# Substitutions in a minibinder against an SGNH/GDSL hydrolase

The target was an SGNH/GDSL hydrolase family protein from Pseudomonadota.

Target sequence: MIPVPCLILGDSHAEATATAVRNVAGQRCAVITKRGASSSAILKQTPTIAYGGVVISAGTNDADNPDLAYNLNAIRGRFRAGRVVWLMPYNREAAMTVQWVAHRWGDRVIDLAWARARKDGVHCMSYSWVARSVLRAGYVVPLHVAR

Starting binder sequence: NDKEEDELYKYLIKKLRKFKEQLKKLDKDKDPKEQEKELLKEDLKDVKEYAKKVDNEEFKEFAIEILKNYFISLIEQVKKK

A model of the two together, with the target as the first chain:
Amino acid sequence: MIPVPCLILGDSHAEATATAVRNVAGQRCAVITKRGASSSAILKQTPTIAYGGVVISAGTNDADNPDLAYNLNAIRGRFRAGRVVWLMPYNREAAMTVQWVAHRWGDRVIDLAWARARKDGVHCMSYSWVARSVLRAGYVVPLHVAR
Amino acid sequence: NDKEEDELYKYLIKKLRKFKEQLKKLDKDKDPKEQEKELLKEDLKDVKEYAKKVDNEEFKEFAIEILKNYFISLIEQVKKK
Repeated sequence: MIPVPCLILGDSHAEATATAVRNVAGQRCAVITKRGASSSAILKQTPTIAYGGVVISAGTNDADNPDLAYNLNAIRGRFRAGRVVWLMPYNREAAMTVQWVAHRWGDRVIDLAWARARKDGVHCMSYSWVARSVLRAGYVVPLHVAR
Repeated sequence: NDKEEDELYKYLIKKLRKFKEQLKKLDKDKDPKEQEKELLKEDLKDVKEYAKKVDNEEFKEFAIEILKNYFISLIEQVKKK
């Protein structure tokens, strides 16, 4: 059985990243995203199969959840993957929690706060830079050579 | 170990929340940059003292550098108004 090459999982950041990857190079990832999703909602949608690479975004919509770290660990434990990167939200408490969980699993992070947020303080102005990062590092599989 | 790591995480989150609240309470009649600089210096000093209790050198360095970067990021977010 050939595993699914990649997964893009999570909230609106993951959704926007999936759109940006498709626009840059096309992609063959499973895309399981829901705008506004809490970490518990994302956990419920997390598959239990193996992936080559995974891009995850969670924590934006329940940054003050005392169970956030527990839920992120549970999400990560649902699947096996060759490489995983987490998108760190703009909220600094949620970002620290994501970074801590990623560190414990040996995963990588991309801090969305490197880019200026939209007026809502929550979303990037553009996700093309995220898409290029995950394509270059091999977390997602393109349909054609990225430009 | 897992227990020490969990206690460090809880400490870091607590310090980040404290720093965020301290930024909200800055004196409007004084230079905000000087107050932010002094607050950063004081809170990082406390974190470095706590980190001396952490046996794992990699976690110690991780905690100090990470928290410093998050403090700076909070300062930048307050400036957005």

All structures and binding outcomes described here were predicted computationally, and none was measured.

## The helix 1 face and the scaffold behind it

In round 1, E5N+L12E+I13M ranked far worse than the starting design, which remained the parent. In that design, binder Glu5 formed a salt bridge with target Arg104, while Leu12 and Ile13 lay against target Trp100 and Met96, respectively. The variant could not be placed reliably, so its contacts were unknown. A carboxylate beside the tryptophan ring was a plausible liability, but its effect was not isolated.

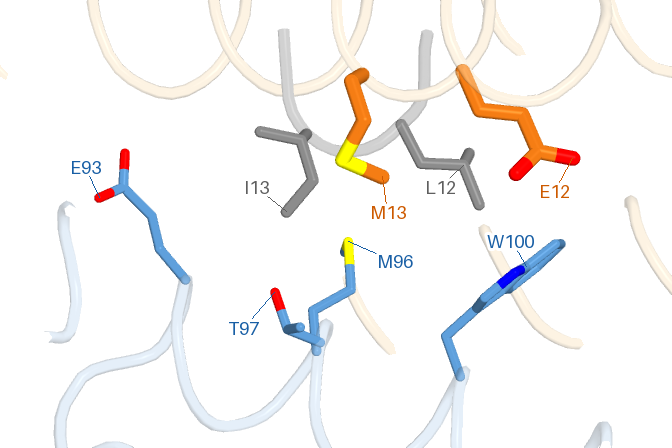
I13M and L12E overlaid on the parent's pose near target Glu93, Met96, Thr97 and Trp100, with old side chains in gray, new ones in orange and target residues in blue. Here and below, any dashes link polar atoms that lie close in one sampled model; the text follows the consensus of the predictions, so the two can differ.

Round 2 tested K33S, which was predicted to diminish binding greatly and was discarded. Lys33, on binder helix 2, had no persistent contact with the target, and the serine variant yielded no dependable binding mode. The contacts did not explain this result.

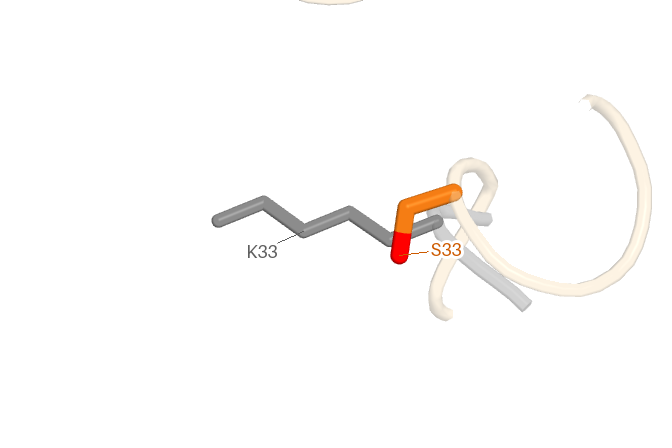
K33S overlaid on the parent's pose, with no target residue near enough to be drawn.

## Where helices 1 and 3 meet the target

With D6Q+F62I+I66T in round 3, the modelled interface deteriorated, and the parent was retained. Binder position 6 exchanged a salt bridge to target Arg104 for contact with Trp100. On binder helix 3, Phe62 had covered target Gln99, Trp100 and His103, whereas Ile62 only grazed Gln99. Thr66 lacked the contact that Ile66 had made with Gln99, and binder Leu12 separated from Trp100. The smaller side chains probably left this patch poorly covered, although the lost salt bridge may also have mattered.

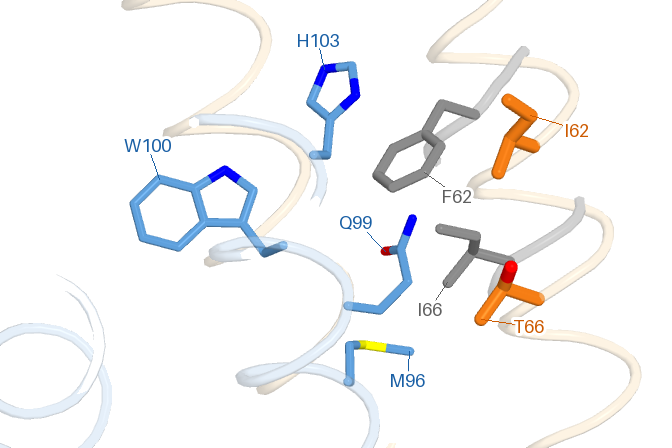
F62I and I66T beside target Met96, Gln99, Trp100 and His103.

The round 4 variant, L8K+F62I+K80F, ranked far worse and was dropped. Binder Leu8 and Phe62 had both rested on target Trp100, while Lys80 had no lasting partner on the target. No reliable complex was obtained. Adding a charge and removing an aromatic ring around the same tryptophan may have disrupted its nonpolar surroundings.

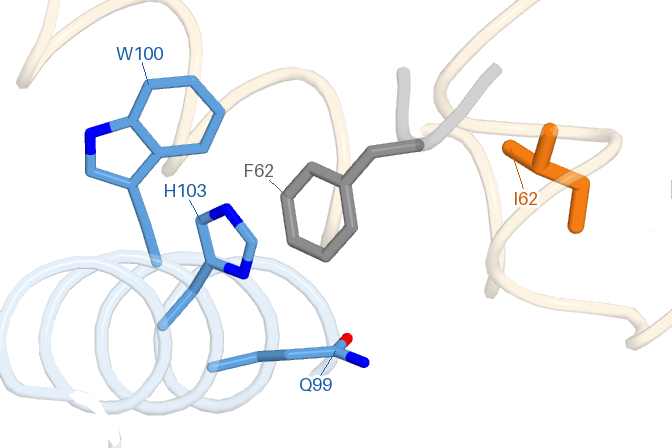
F62I overlaid on the parent's pose near target Gln99, Trp100 and His103.

In round 5, E5T+L16K+F62S was predicted to destabilize the complex severely, leaving the parent unchanged. Binder Leu16 had sat against target Arg92, Glu93 and Met96, where a lysine would bring positive charge near both an arginine and a nonpolar side chain. The binder also lost the Glu5 carboxylate and the Phe62 ring. Any of these changes could have contributed, and the variant's placement was too uncertain to distinguish them.

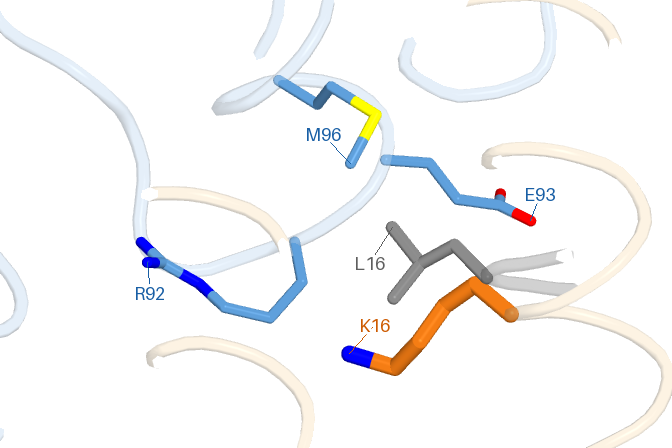
L16K overlaid on the parent's pose near target Arg92, Glu93 and Met96.

Round 6 introduced Y9F+I13E+Y70L, which ranked about level with the parent and was not adopted. At binder position 9, phenylalanine gave up the tyrosine's hydrogen bond to target Thr97 and its contact with Ala69, but reached Met96. Glu13 touched Met96 as Ile13 had. Leu70 stayed against target Arg92 and Met96, but lacked the Tyr70 contacts with Met88 and Ala95 and its hydrogen bonds to Gln99 and the Ala95 and Met96 backbone. Binder Leu12 also left Trp100. The unchanged rank may have concealed offsetting gains and losses.

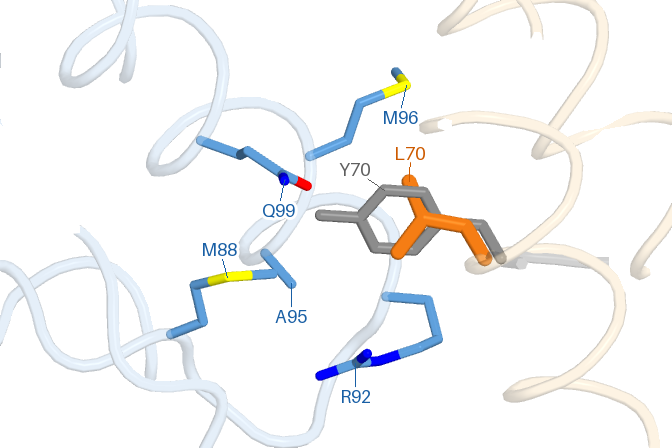
Y70L beside target Met88, Arg92, Ala95, Met96 and Gln99.

## Helix 1 along target Glu93, Met96 and Trp100

In round 7, E5R+I13M+K37E was predicted to boost binding and became the parent. Binder Arg5 lay against target Trp100 and hydrogen-bonded to His103, in place of the Glu5 salt bridge to Arg104. The longer, unbranched Met13 kept the contact with target Met96 and extended to Glu93, while position 37 stayed outside the interface. Elsewhere, binder Lys20 gained a salt bridge to Glu93, and Asp6 lost its bridge to Arg104. Broader packing was a likely benefit, but this round could not assign it to one substitution.

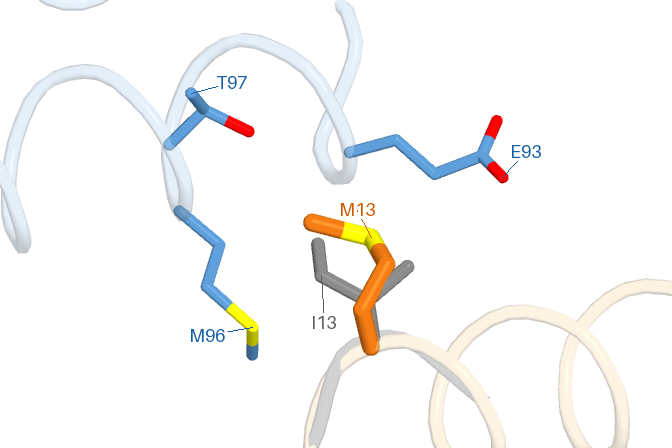
I13M beside target Glu93, Met96 and Thr97.

L16Y+R17Y+K20R, in round 8, ranked far worse than the new parent and was rejected. Binder Arg17 and Lys20 had both formed salt bridges with target Glu93, next to the surface occupied by Leu16. The variant had no trustworthy docked arrangement. The bulky tyrosines may have crowded this surface while removing a charge that complemented Glu93.

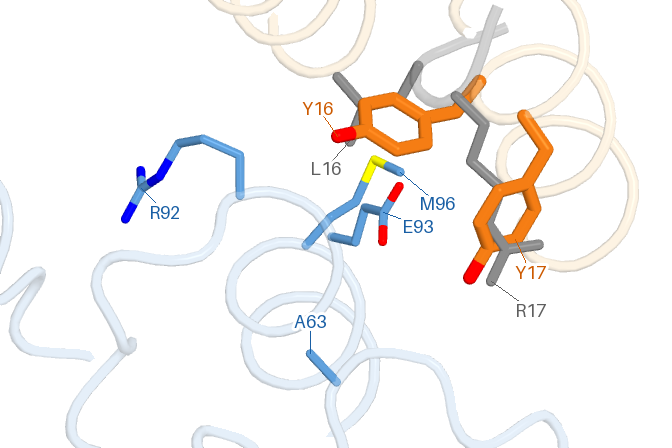
L16Y and R17Y with target Ala63, Arg92, Glu93 and Met96.

The modelled interface deteriorated sharply with L12V in round 9, so leucine was kept. In the parent, binder Leu12 spanned target Met96 and Trp100, whereas Val12 reached only Met96. Because this substitution was made alone, it suggested that nonpolar character was insufficient here and that the side chain also needed the length to meet the tryptophan.

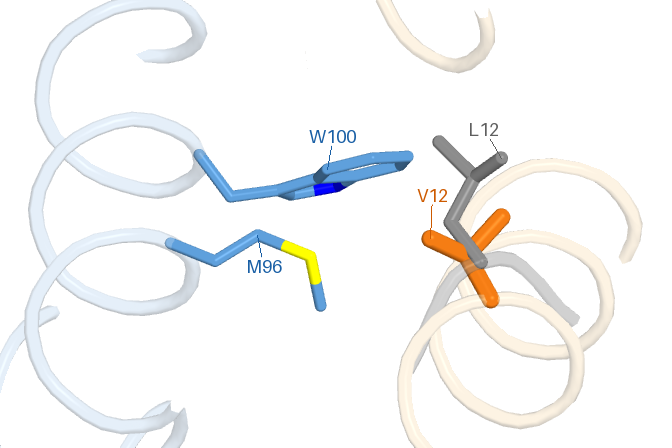
L12V beside target Met96 and Trp100.

Round 10 tested Y9F alone, which was predicted to stabilize the complex and was carried forward. Removing the hydroxyl cost the hydrogen bond to target Thr97, but the ring stayed against Thr97 and Trp100 and added Met96. Binder Arg5 also gained contact with target Arg104, and Ile66 with Trp100. Nonpolar packing at this site appeared to be worth more than the hydrogen bond, perhaps because burying a hydroxyl carries a desolvation cost.

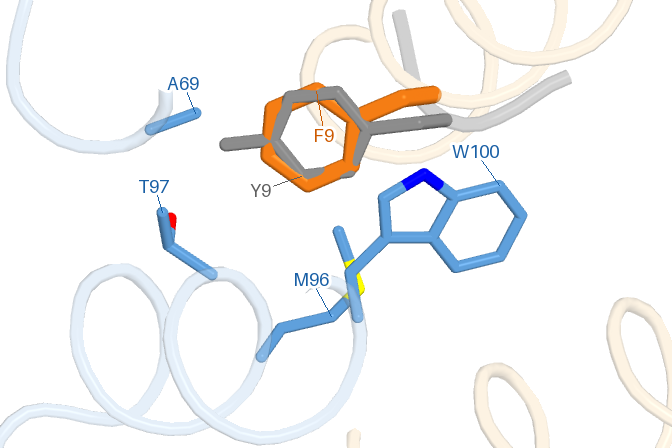
Y9F beside target Ala69, Met96, Thr97 and Trp100.

## The central patch and its charged flanks

In round 11, L8N+F9L+Y70E was predicted to diminish binding substantially and was set aside. Binder Asn8 still touched target Trp100, but Leu9 lost Met96. Glu70 formed a salt bridge with target Arg92, yet lacked the hydrogen bonds and most of the packing of Tyr70 and lay near the negative charge of target Asp111. Binder Arg5 lost Trp100 and His103 and approached the positive charge of Arg104, while Lys20 lost its bridge to Glu93. The new ion pair evidently did not offset these combined changes.

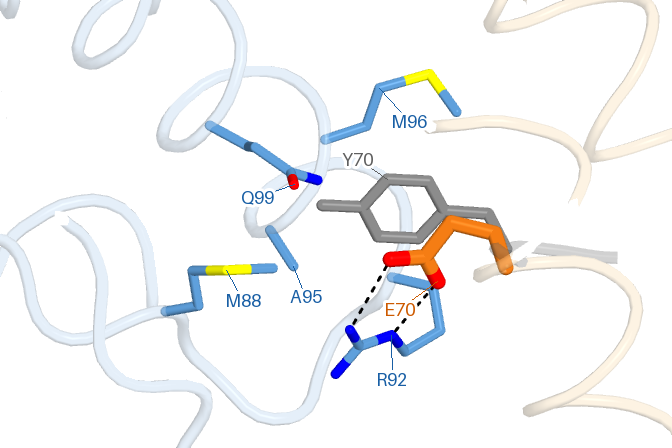
Y70E beside target Met88, Arg92, Ala95, Met96 and Gln99.

Round 12 combined D2N+F9H+L74F, which ranked far worse and was not retained. At binder position 2, a salt bridge to target Arg104 became a hydrogen bond, while Phe74 rested on target Arg92 as Leu74 had. His9 restored the hydrogen bond to target Thr97 but lost Met96. Although binder Ile66 gained Met96, Leu16 withdrew from it, and Arg5 lost Trp100 and His103. The result was consistent with a nonpolar preference at position 9, without isolating it.

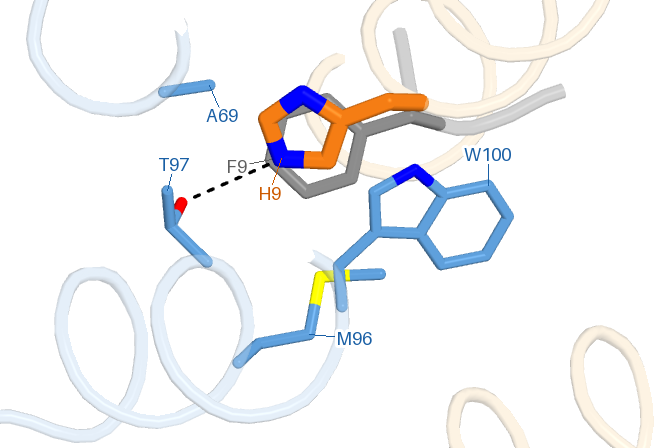
F9H beside target Ala69, Met96, Thr97 and Trp100.

The reversion M13I, in round 13, was predicted to destabilize the complex, and methionine stayed. Binder Ile13 touched target Met96 but not Glu93, and Phe9 traded its Met96 contact for one with target Ala69. This comparison isolated a benefit of Met13 over isoleucine, probably arising from its reach and its influence on the neighbouring ring.

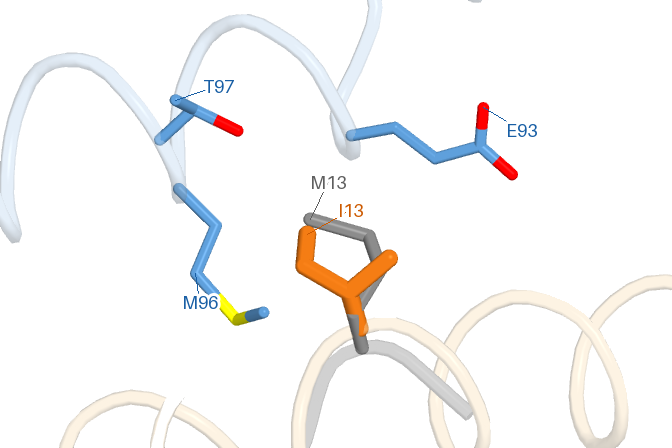
M13I beside target Glu93, Met96 and Thr97.

## The rim around target Trp100

With L8M+I66L+K80N in round 14, the modelled interface improved, and the variant became the parent. Binder Met8 preserved the contact with target Trp100, and position 80 remained unengaged. Leu66 kept target Gln99 and Trp100 and added Met96. Binder Leu12, Phe59 and Tyr70 lost contact with target Met96, His103 and Met88, respectively. Leucine's different branching may have fitted the central patch better, though the substitutions were not tested separately.

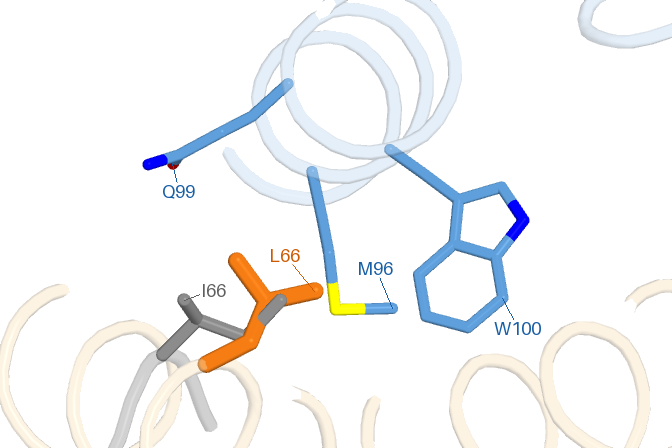
I66L beside target Met96, Gln99 and Trp100.

In round 15, R5L+R17N+F62V ranked far worse and was discarded. None of the new side chains held a persistent target contact, whereas binder Arg5 had lain against Trp100 and Arg104, Arg17 had paired with Glu93, and Phe62 had covered Trp100 and His103. Binder Met8 and Leu66 also lost Trp100, and Ser73 lost its hydrogen bond to target Arg92, although Leu12 regained Met96. The shorter replacements probably could not span the gap to the target.

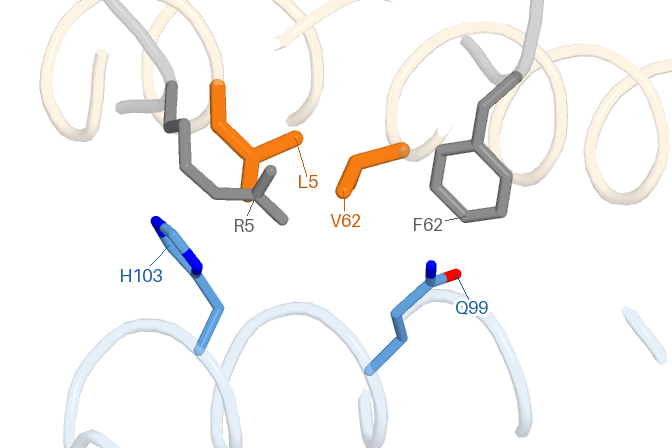
R5L and F62V near target Gln99 and His103, with the parent overlaid on the variant's pose.

Round 16 tested F9L, which left predicted binding essentially unchanged, and the parent was kept. Binder Leu9 retained target Trp100 but lost Met96 and Thr97. Meanwhile, binder Arg5 gained a hydrogen bond to the Trp100 backbone and binder Ala63 came against that residue, possibly in compensation. An aromatic ring thus appeared dispensable at position 9 in this parent.

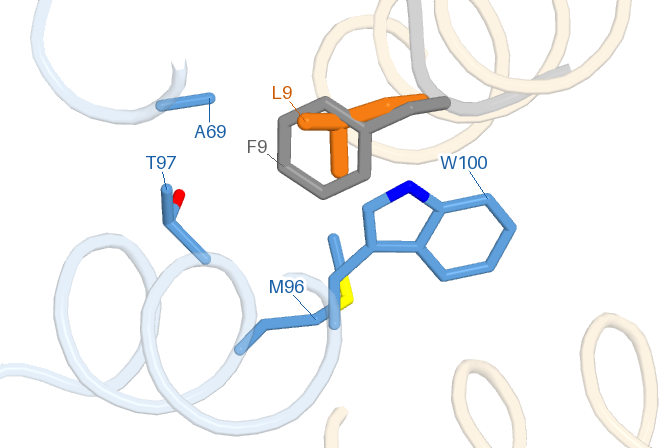
F9L beside target Ala69, Met96, Thr97 and Trp100.

## The whole interface

The best design was the round 14 variant, carrying E5R+L8M+Y9F+I13M+K37E+I66L+K80N. It ranked far better than the starting design, and its interface was predicted with confidence.

Final binder sequence: NDKERDEMFKYLMKKLRKFKEQLKKLDKDKDPKEQEEELLKEDLKDVKEYAKKVDNEEFKEFAIELLKNYFISLIEQVKNK

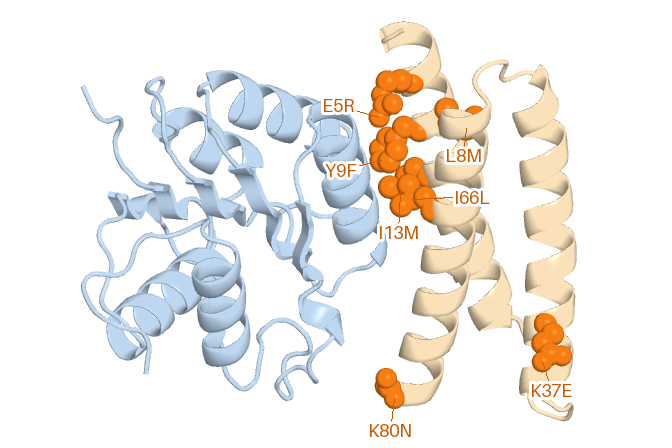
The final complex, with the target in pale blue, the binder in pale orange and side chains that differ from the start as orange spheres.

The predictions favored nonpolar coverage of target Met96 and Trp100, supplied by binder Met8, Phe9, Leu12, Met13, Leu16, Phe59, Phe62 and Leu66. Single substitutions gave the clearest preferences: phenylalanine over tyrosine at position 9, with leucine comparable to phenylalanine; leucine over valine at 12; and methionine over isoleucine at 13. Around this core, the favored design paired binder Arg17 and Lys20 with target Glu93 and Asp2 with Arg104, and laid Arg5 against Trp100. Binder Tyr70, Ser73, Leu74 and Gln77 surrounded target Arg92, with Tyr70 and Gln77 also hydrogen-bonding to the target backbone.

The predictions disfavored shortening binder Leu12 and placing serine at position 33, even though that position lay outside the interface. On the weaker evidence of combined substitutions, they also argued against shrinking Phe62, replacing Arg17 with a neutral residue, placing glutamate at position 70, and introducing polar or charged side chains at positions 8, 12 and 16.